Mutating a minibinder against a DUF1667 protein

The target is a DUF1667 domain-containing protein from Lentisphaerota, and the sequence used here may be just one domain of it. The site comprises a short strand, the loops around it and one face of a neighbouring helix.

Target sequence: MKKALVCISCPMGCCLEAEISEQGEFLGLSGNHCARGAAYARQECLSPTRMVTALLPVPGIVTPLSVRTDKPLPKAQIFPCLEYLKTVKPSLPVRIGDIIVPDILNSGVNIIATRNLPSD

Starting binder, 78 residues: GIDLTPKQIKKVLKLIKKAMPKVDISGYKILYAEFDKENYNLNVMIEMKDGKEYIVNVMYDKDDPDEDSDILNSVYEN

In silico complex, binder last:
Amino acid sequence: MKKALVCISCPMGCCLEAEISEQGEFLGLSGNHCARGAAYARQECLSPTRMVTALLPVPGIVTPLSVRTDKPLPKAQIFPCLEYLKTVKPSLPVRIGDIIVPDILNSGVNIIATRNLPSD
Amino acid sequence: GIDLTPKQIKKVLKLIKKAMPKVDISGYKILYAEFDKENYNLNVMIEMKDGKEYIVNVMYDKDDPDEDSDILNSVYEN
């Protein structure tokens, strides 16, 4: 896949395009004008990301709602995401794929339900 | 939901005790559990002797998927 970046390592602000494999490998870079832009792009593209899964208690029932991120979340945001989810109280009914929390922590990642929970 | 292995139960109780040292872990009831084999995430909802519900989330290291090799864990009282 291709990822567009703006280099923040110098005042020129080069527009960069990085190529990343499906496995997350850094395959190449274009658009950089100096070594700092290349180093910046590699660091940004290789930042670890991970799918987050969690359980949200639902008031009034014994079965919790299972949820996940709809795409991998950067490592630095995983713990803040879990902390935020502690405050979320989902309302029934819930269907698989429902967005429980849109754009969590301004990450561009949604928290979606992974099971159905009917209303009472 | 899944049945937890004895090793998974021991891990969950150890994490609760570490996060909340005053909680009595000698008795418990597993309310719900799931293990995501693709991401190696374990999520458990458990009731302790105090009658309170706890959520335990464990993210294991995919490169070393031994249950003792977690990257991050989160424990909180519901």
């Amino acid at each position: 896949m291709k990822k567009a970046l703006v280099c923040i390592s110098c005042p020129m602000g080069c527009c960069l395009e990085a190529e990343i494999s499906e496995q997350g490998e850094f395959l190449g870079l274009s658009g950089n004008h100096c070594a700092r832009g290349a180093a910046y792009a590699r660091q940004e593209c290789l930042s670890p990301t991970r799918m987050v899964t969690a359980l949200l208690p639902v008031p009034g029932i014994v079965t919790p709602l299972s949820v996940r991120t709809d795409k991998p979340l950067p490592k630095a945001q995983i713990f803040p995401c879990l902390e935020y989810l502690k405050t979320v109280k989902p309302s029934l009914p819930v269907r698989i794929g429902d967005i429980i929390v849109p754009d969590i922590l301004n990450s561009g990642v949604n928290i979606i339900a992974t099971r159905n929970l009917p209303s009472d | 939901g899944i049945d937890l292995t004895p090793k998974q139960i021991k891990k969950v109780l150890k994490l609760i005790k570490k996060a909340m040292p005053k909680v009595d872990i000698s008795g418990y009831k597993i309310l719900y559990a799931e293990f995501d084999k693709e991401n190696y995430n374990l999520n458990v909802m458990i009731e302790m002797k105090d009658g309170k519900e706890y959520i335990v989330n464990v993210m294991y290291d995919k490169d070393d998927p031994d249950e003792d090799s977690d990257i991050l864990n989160s424990v909180y009282e519901n």

The structures and binding effects below, however plausible, were all computed and not measured.

The binder started with its four-stranded sheet against the site. Its N41 and N43 hydrogen-bonded to target T53, while its Y32, M45 and I55 lay against the target patch of L55, P57 and P64. Binder M59 and L72 reached target I78 and F79 on the helix. Each variant was compared with its parent, the best design up to that point.

1. The binder carrying N57T and D61E was predicted to outperform the starting design. In the third strand, N57 had brushed target T53, A54, L55 and L82, and the threonine kept only light contact with T53 and L82. Loop position 61 grazed target R50 with either acid. Threonine generally suits strands, which may have helped, but the contacts offered no clear explanation and neither mutation was tested alone. Both were carried forward in the new parent.

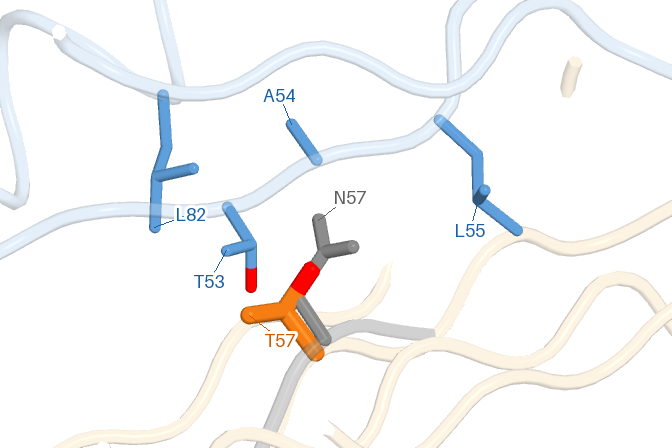
N57T beside target T53, A54, L55 and L82, with the old side chain gray, the new one orange and target residues blue. The close-ups each come from a single predicted structure, whose polar contacts are dashed; only those that persist from model to model count as bonds in the text.

2. With Y32R and I71E applied, predicted binding went down sharply. Y32, in the first strand, had covered target L55 and P64, and I71, in the fourth, had rested against target R50. The variant could not be placed on the target reliably. Putting a charge on that nonpolar patch was a plausible cause, though either mutation could have contributed. The parent stayed.

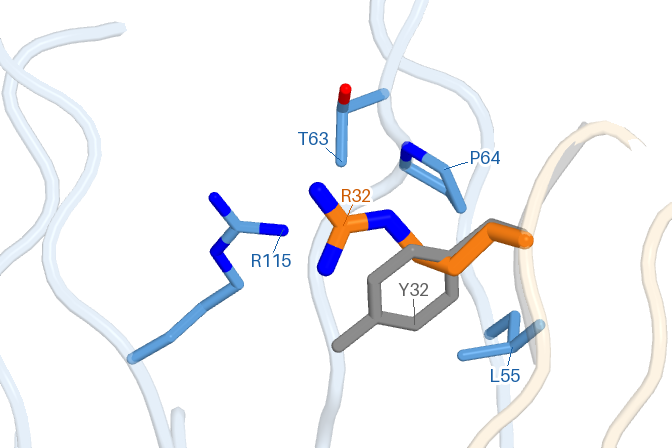
Y32R laid onto the parent's pose, with target L55, T63, P64 and R115.

3. Against Y32L with Y40S, the parent was predicted to be the far better binder. Leucine still lay on target L55 and P64, and position 40 in the second strand only skimmed target R50 before and after. Binder E34, however, lost its packing against target L55. Leucine may have been a poor substitute for a broad ring, or Y40 may have supported the binder's fold; the pair could not separate these possibilities.

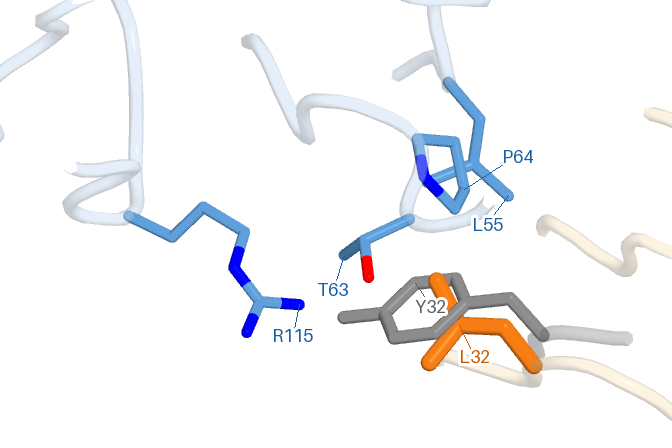
Y32L with target L55, T63, P64 and R115.

4. E34Q with I71G was expected to leave the complex about as strong as before. In the first strand, E34's packing on target L55 gave way to glancing contacts with L55, S66 and T114. Glycine at 71 had no lasting contact, while binder M59 picked up target V52 and binder S74 picked up target L82. Those gains may have offset the losses. With no net advantage, neither mutation was kept.

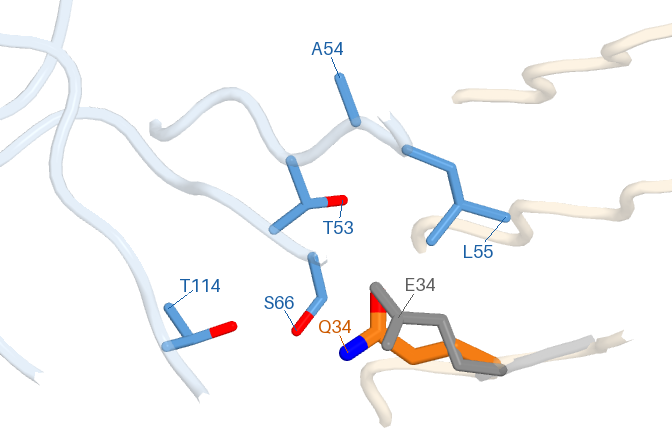
E34Q with target T53, A54, L55, S66 and T114.

5. The N39H/N43E variant was predicted to bind far less strongly, and the model gave it no dependable pose. Loop residue N39 had packed against target M51 and made a backbone hydrogen bond with target R50. N43, in the second strand, had hydrogen-bonded to both the backbone and side chain of target T53 while touching A54 and L55. Glutamate is longer and cannot donate a hydrogen bond from its charged side chain, so it may have disrupted that arrangement, although the histidine could also have hurt.

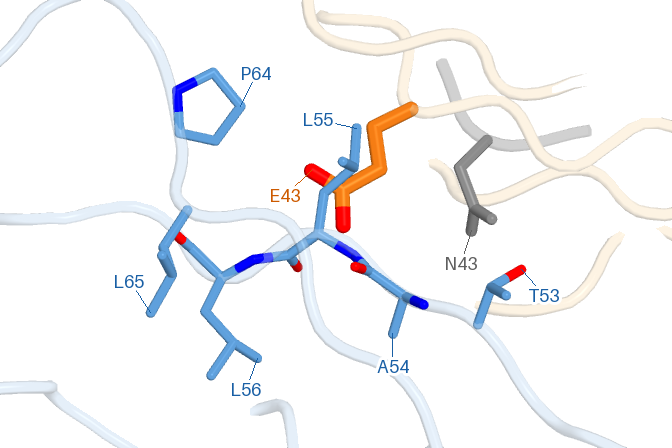
N43E laid onto the parent's pose, with target T53, A54, L55, L56, P64 and L65.

6. For Y32D, the predicted affinity declined steeply. The ring that had covered target L55 and P64 became a short, charged side chain, and no trustworthy pose remained. This single mutation showed that position 32 mattered in its own right. Together with the arginine and leucine variants, it suggested that the patch preferred a broad aromatic surface.

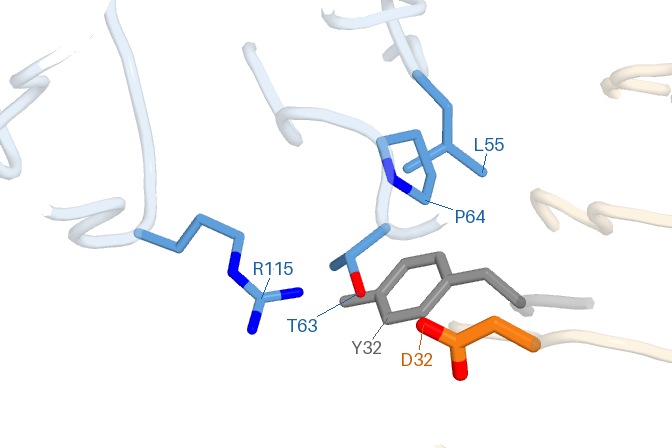
Y32D with target L55, T63, P64 and R115.

7. The binder carrying only I71E underperformed the parent in predicted binding. The isoleucine had leaned on target R50, but the glutamate formed no salt bridge there and merely grazed target F79. Binder L72 also lost its packing on F79, as did binder E34 on target L55. Since glycine had been tolerated in variant 4, the trouble may have been the added charge, next to an already acidic stretch of the binder, more than the missing isoleucine.

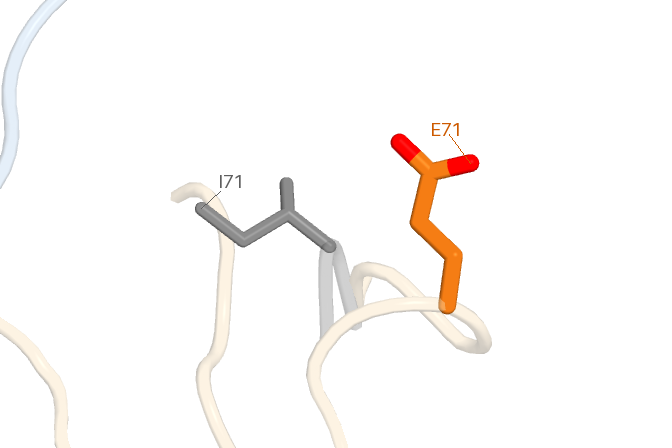
I71E with the parent laid onto the variant's pose and no target residue close enough to draw.

8. When N39F and N43I were applied, modelled binding went down a long way. Without a credible pose, there was no sign that the greasier side chains improved on N39's contact with target M51 or N43's with target A54 and L55. Isoleucine cannot make side-chain hydrogen bonds to target T53, which may have been the problem. As in variant 5, though, both positions changed at once.

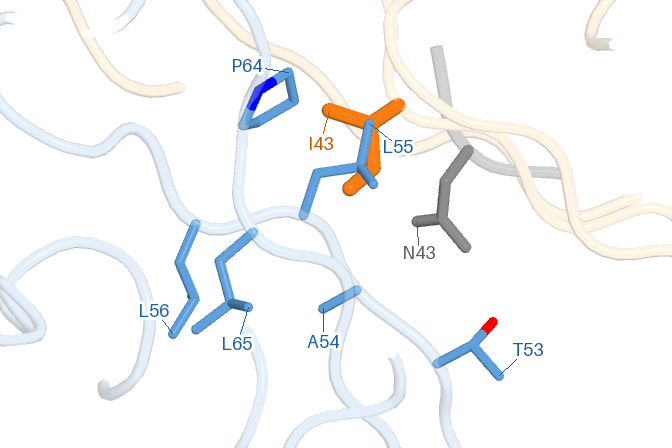
N43I laid onto the parent's pose, with target T53, A54, L55, L56, P64 and L65.

9. With I71L, the parent was roughly matched in predicted binding. Leucine kept the packing against target R50 and also reached target K75. The long stems of arginine and lysine can accommodate a nonpolar neighbour, but the extra contact brought no evident benefit, and the parent kept its isoleucine.

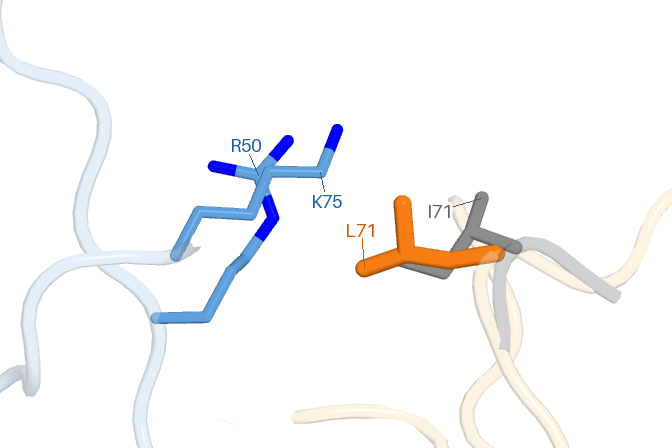
I71L with target R50 and K75, the parent laid onto the variant's pose.

10. Y60N was expected to weaken the complex greatly. In the third strand, Y60 had hydrogen-bonded to target R50 through its backbone, which asparagine could in principle also do, yet the variant had no convincing pose. That contact therefore did not explain the loss. The ring may instead have supported the binder's own fold and held the strand in place.

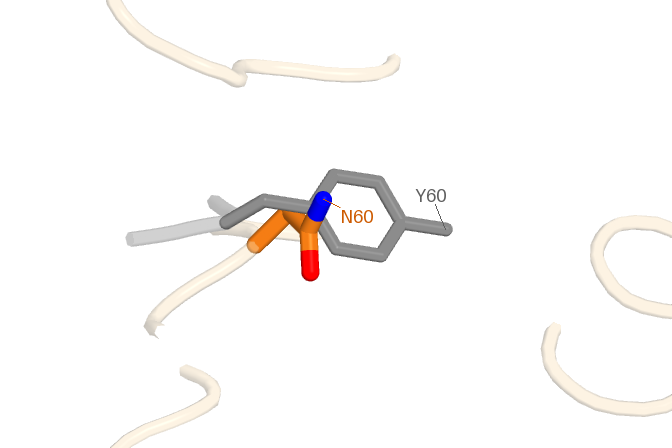
Y60N, with no target residue close enough to draw.

11. The N41K/M45Y variant was computed to bind much more weakly. Both positions lie in the second strand, where N41 had hydrogen-bonded to target R50, T53 and the backbone of M51, and M45 had packed against target P64. The model could not dock the variant with confidence. Lysine would put a long positive side chain near R50, and tyrosine might crowd P64, so either could have been responsible.

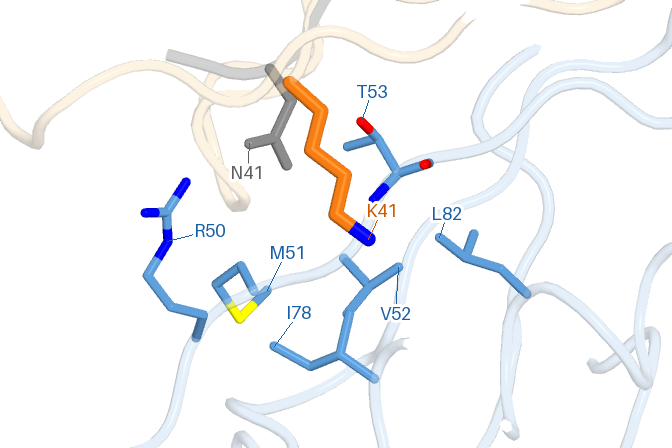
N41K laid onto the parent's pose, with target R50, M51, V52, T53, I78 and L82.

12. For I55V with M59W, the computed affinity declined heavily, leaving no reliable pose. In the third strand, binder I55 had touched target P57, and M59 had fitted against target R50 and I78. A rigid tryptophan might not fit where a flexible methionine did, but this variant alone could not assign the loss to either mutation.

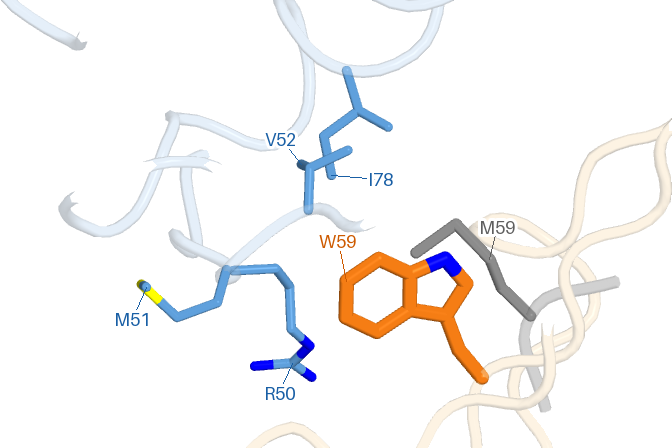
M59W with target R50, M51, V52 and I78.

13. The binder carrying Y76E was predicted to underperform its parent. This fourth-strand tyrosine had packed against target K86. Glutamate still touched the lysine but made no salt bridge, and binder E34 lost its packing on target L55. The ring seemed to offer more against the lysine's stem than an opposite charge did.

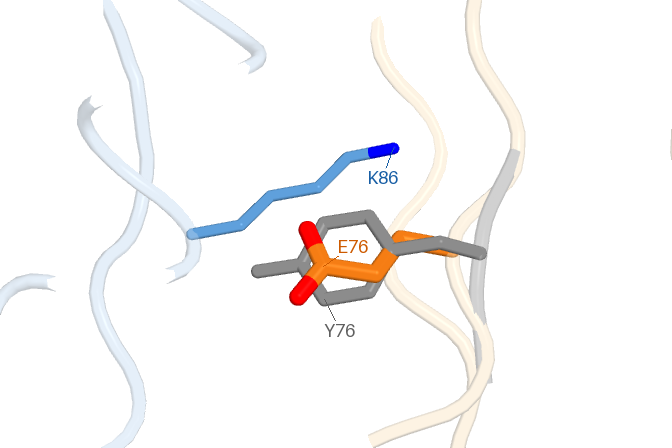
Y76E with target K86, the parent laid onto the variant's pose.

14. With N39D applied, predicted binding stayed essentially flat. Aspartate retained both the backbone hydrogen bond to target R50 and the packing against target M51. Its near-identical size probably let the loop keep its shape, while its charge gained nothing evident from the nearby arginine. It was not carried forward.

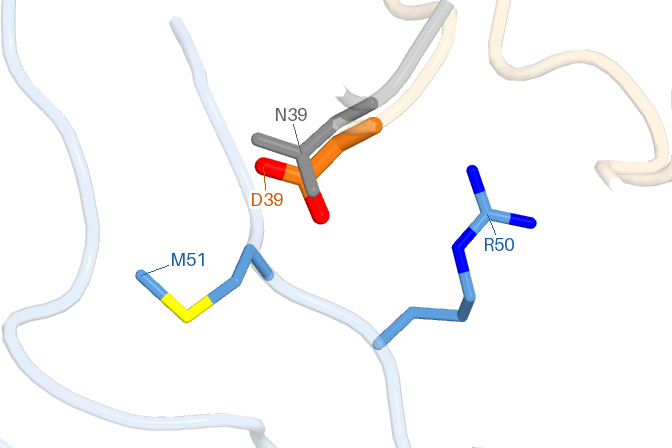
N39D with target R50 and M51.

15. Against V75I, the parent remained the better predicted binder. Valine and isoleucine at this fourth-strand position both made only marginal contact with target K86, so the interface contacts did not account for the drop. The extra methyl group may have disturbed packing within the binder.

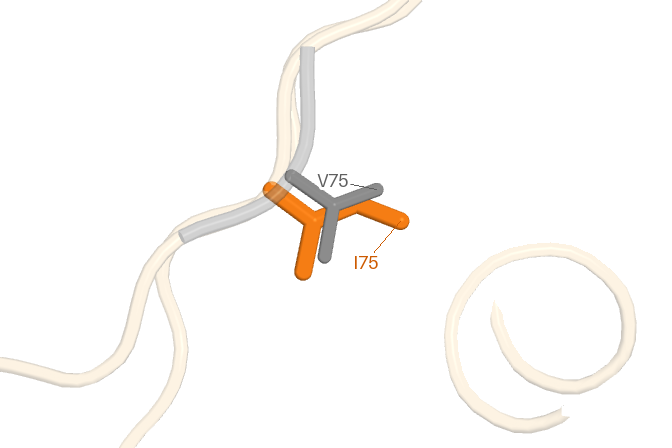
V75I, with no target residue close enough to draw.

16. E34P with Y76K was expected to weaken the complex severely. Proline still touched target L55, but lysine at 76 lost steady contact with the target and the binder shifted. Binder N43 gained packing on target T53, while binder D36 lost its own there and binder L72 came off target F79. Proline tends to distort strands, and lysine could have been repelled by target K86, so both were plausible causes.

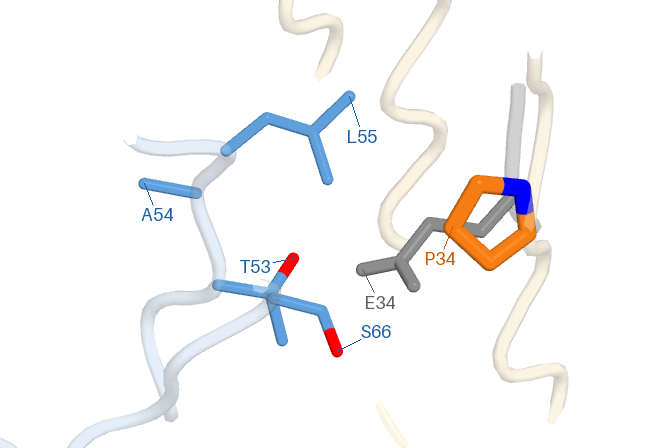
E34P with target T53, A54, L55 and S66.

17. The I55V variant was predicted to bind more strongly, and it became the new parent. Valine packed against target P57 just as isoleucine had, so the contacts did not reveal why; the smaller side chain may simply have fitted more comfortably. The result also pointed to M59W as the likely source of the loss in variant 12.

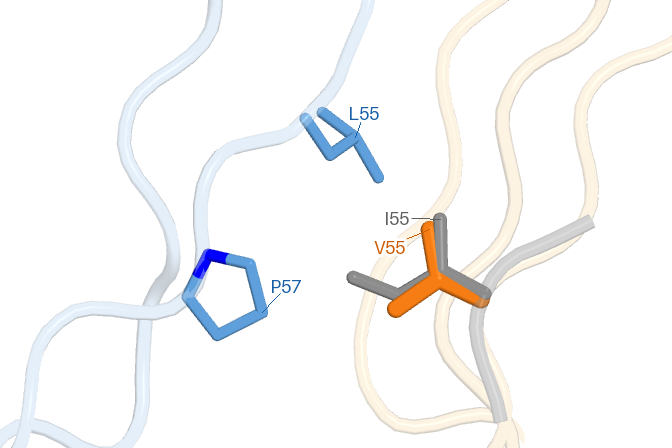
Binder I55V with target L55 and P57.

18. For E34R with N41D, the predicted affinity fell far below that of the new parent. E34 had only brushed target S66 in this parent, and arginine found no stable partner. Aspartate at 41 formed a salt bridge with target R50 and bonded to T53's side chain and backbone, but lacked asparagine's hydrogen bond to the target M51 backbone. Binder N43 lost its bond to the T53 backbone, and binder Y32 lost target T63 and R115. Whichever mutation caused these losses, the salt bridge apparently did not compensate.

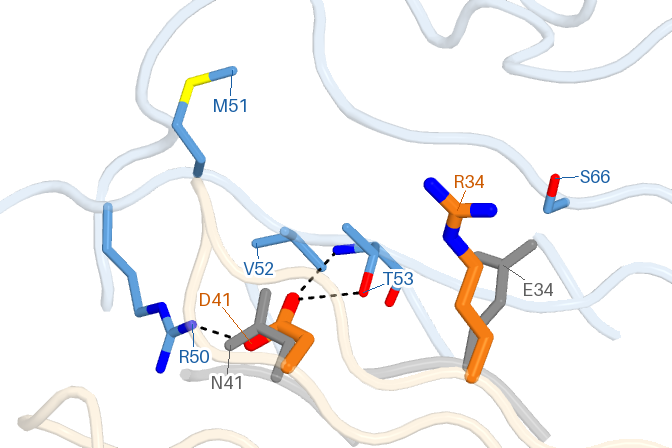
N41D and E34R with target R50, M51, V52, T53 and S66.

19. The binder carrying V44A and S74H outperformed the parent in predicted binding, and both mutations were kept. Position 44, in the second strand, hardly reached target L55 with either residue. In the fourth strand, S74 had only grazed target F79, L82 and K86, whereas histidine packed against all three and hydrogen-bonded to target E83. Binder T57 also settled against target L82. A ring with polar nitrogens suits this partly greasy, partly charged helix face, making S74H the likelier contributor, though it was not tested alone.

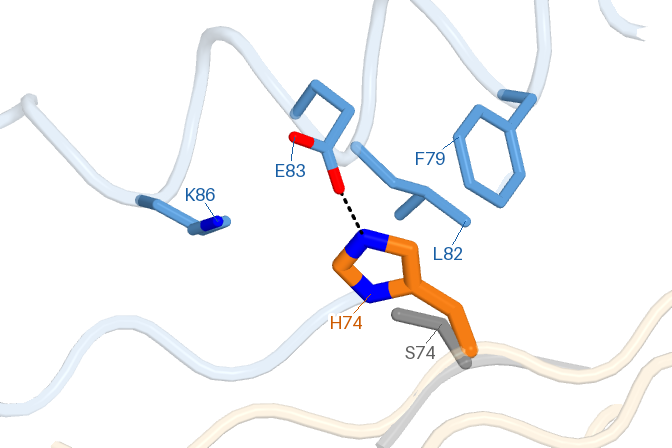
S74H with target F79, L82, E83 and K86.

The best design overall was variant 19, which combined V44A, I55V, N57T, D61E and S74H. It was predicted to bind far better than the starting design, with a confidently modelled interface.

Final sequence: GIDLTPKQIKKVLKLIKKAMPKVDISGYKILYAEFDKENYNLNAMIEMKDGKEYVVTVMYEKDDPDEDSDILNHVYEN

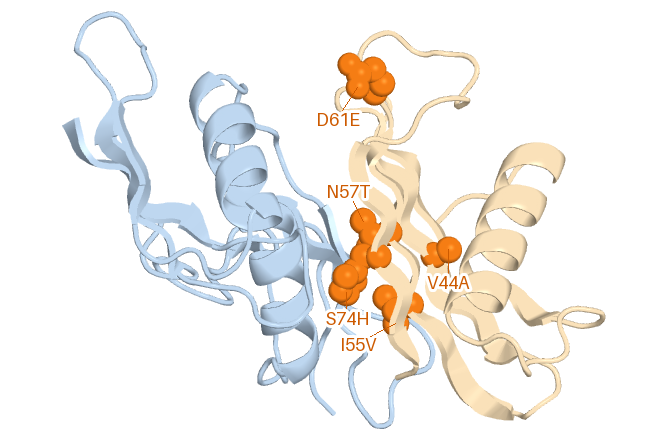
The whole final complex, with the target pale blue, the binder pale orange and side chains that differ from the start as orange spheres.

For this target, the predictions favored a polar centre flanked by close packing. In the centre, that meant small amides at binder 41 and 43, hydrogen-bonding to target T53 and the M51 backbone, although both were only ever mutated alongside another position. On one flank, it meant tyrosine at binder 32 over target L55, T63, P64 and R115, with M45 and a compact valine at 55 against target P57. On the helix flank, the favored binder residues were flexible M59 against target R50 and I78, L72 against target I78 and F79, T57 against target L82, H74 across target F79, L82, E83 and K86, and Y76 along target K86. Binder Y60 and V75 were also best left alone, perhaps for the sake of the fold.

The predictions tolerated aspartate at binder 39 and leucine at 71. They disfavored charge at 32 and 76, glutamate at 71 and, less certainly, tryptophan at 59 and proline at 34. Acids placed near target R50 or K86 never stood out as a gain, so the models favored side chains that fitted the surface and preserved the hydrogen bonds around target T53.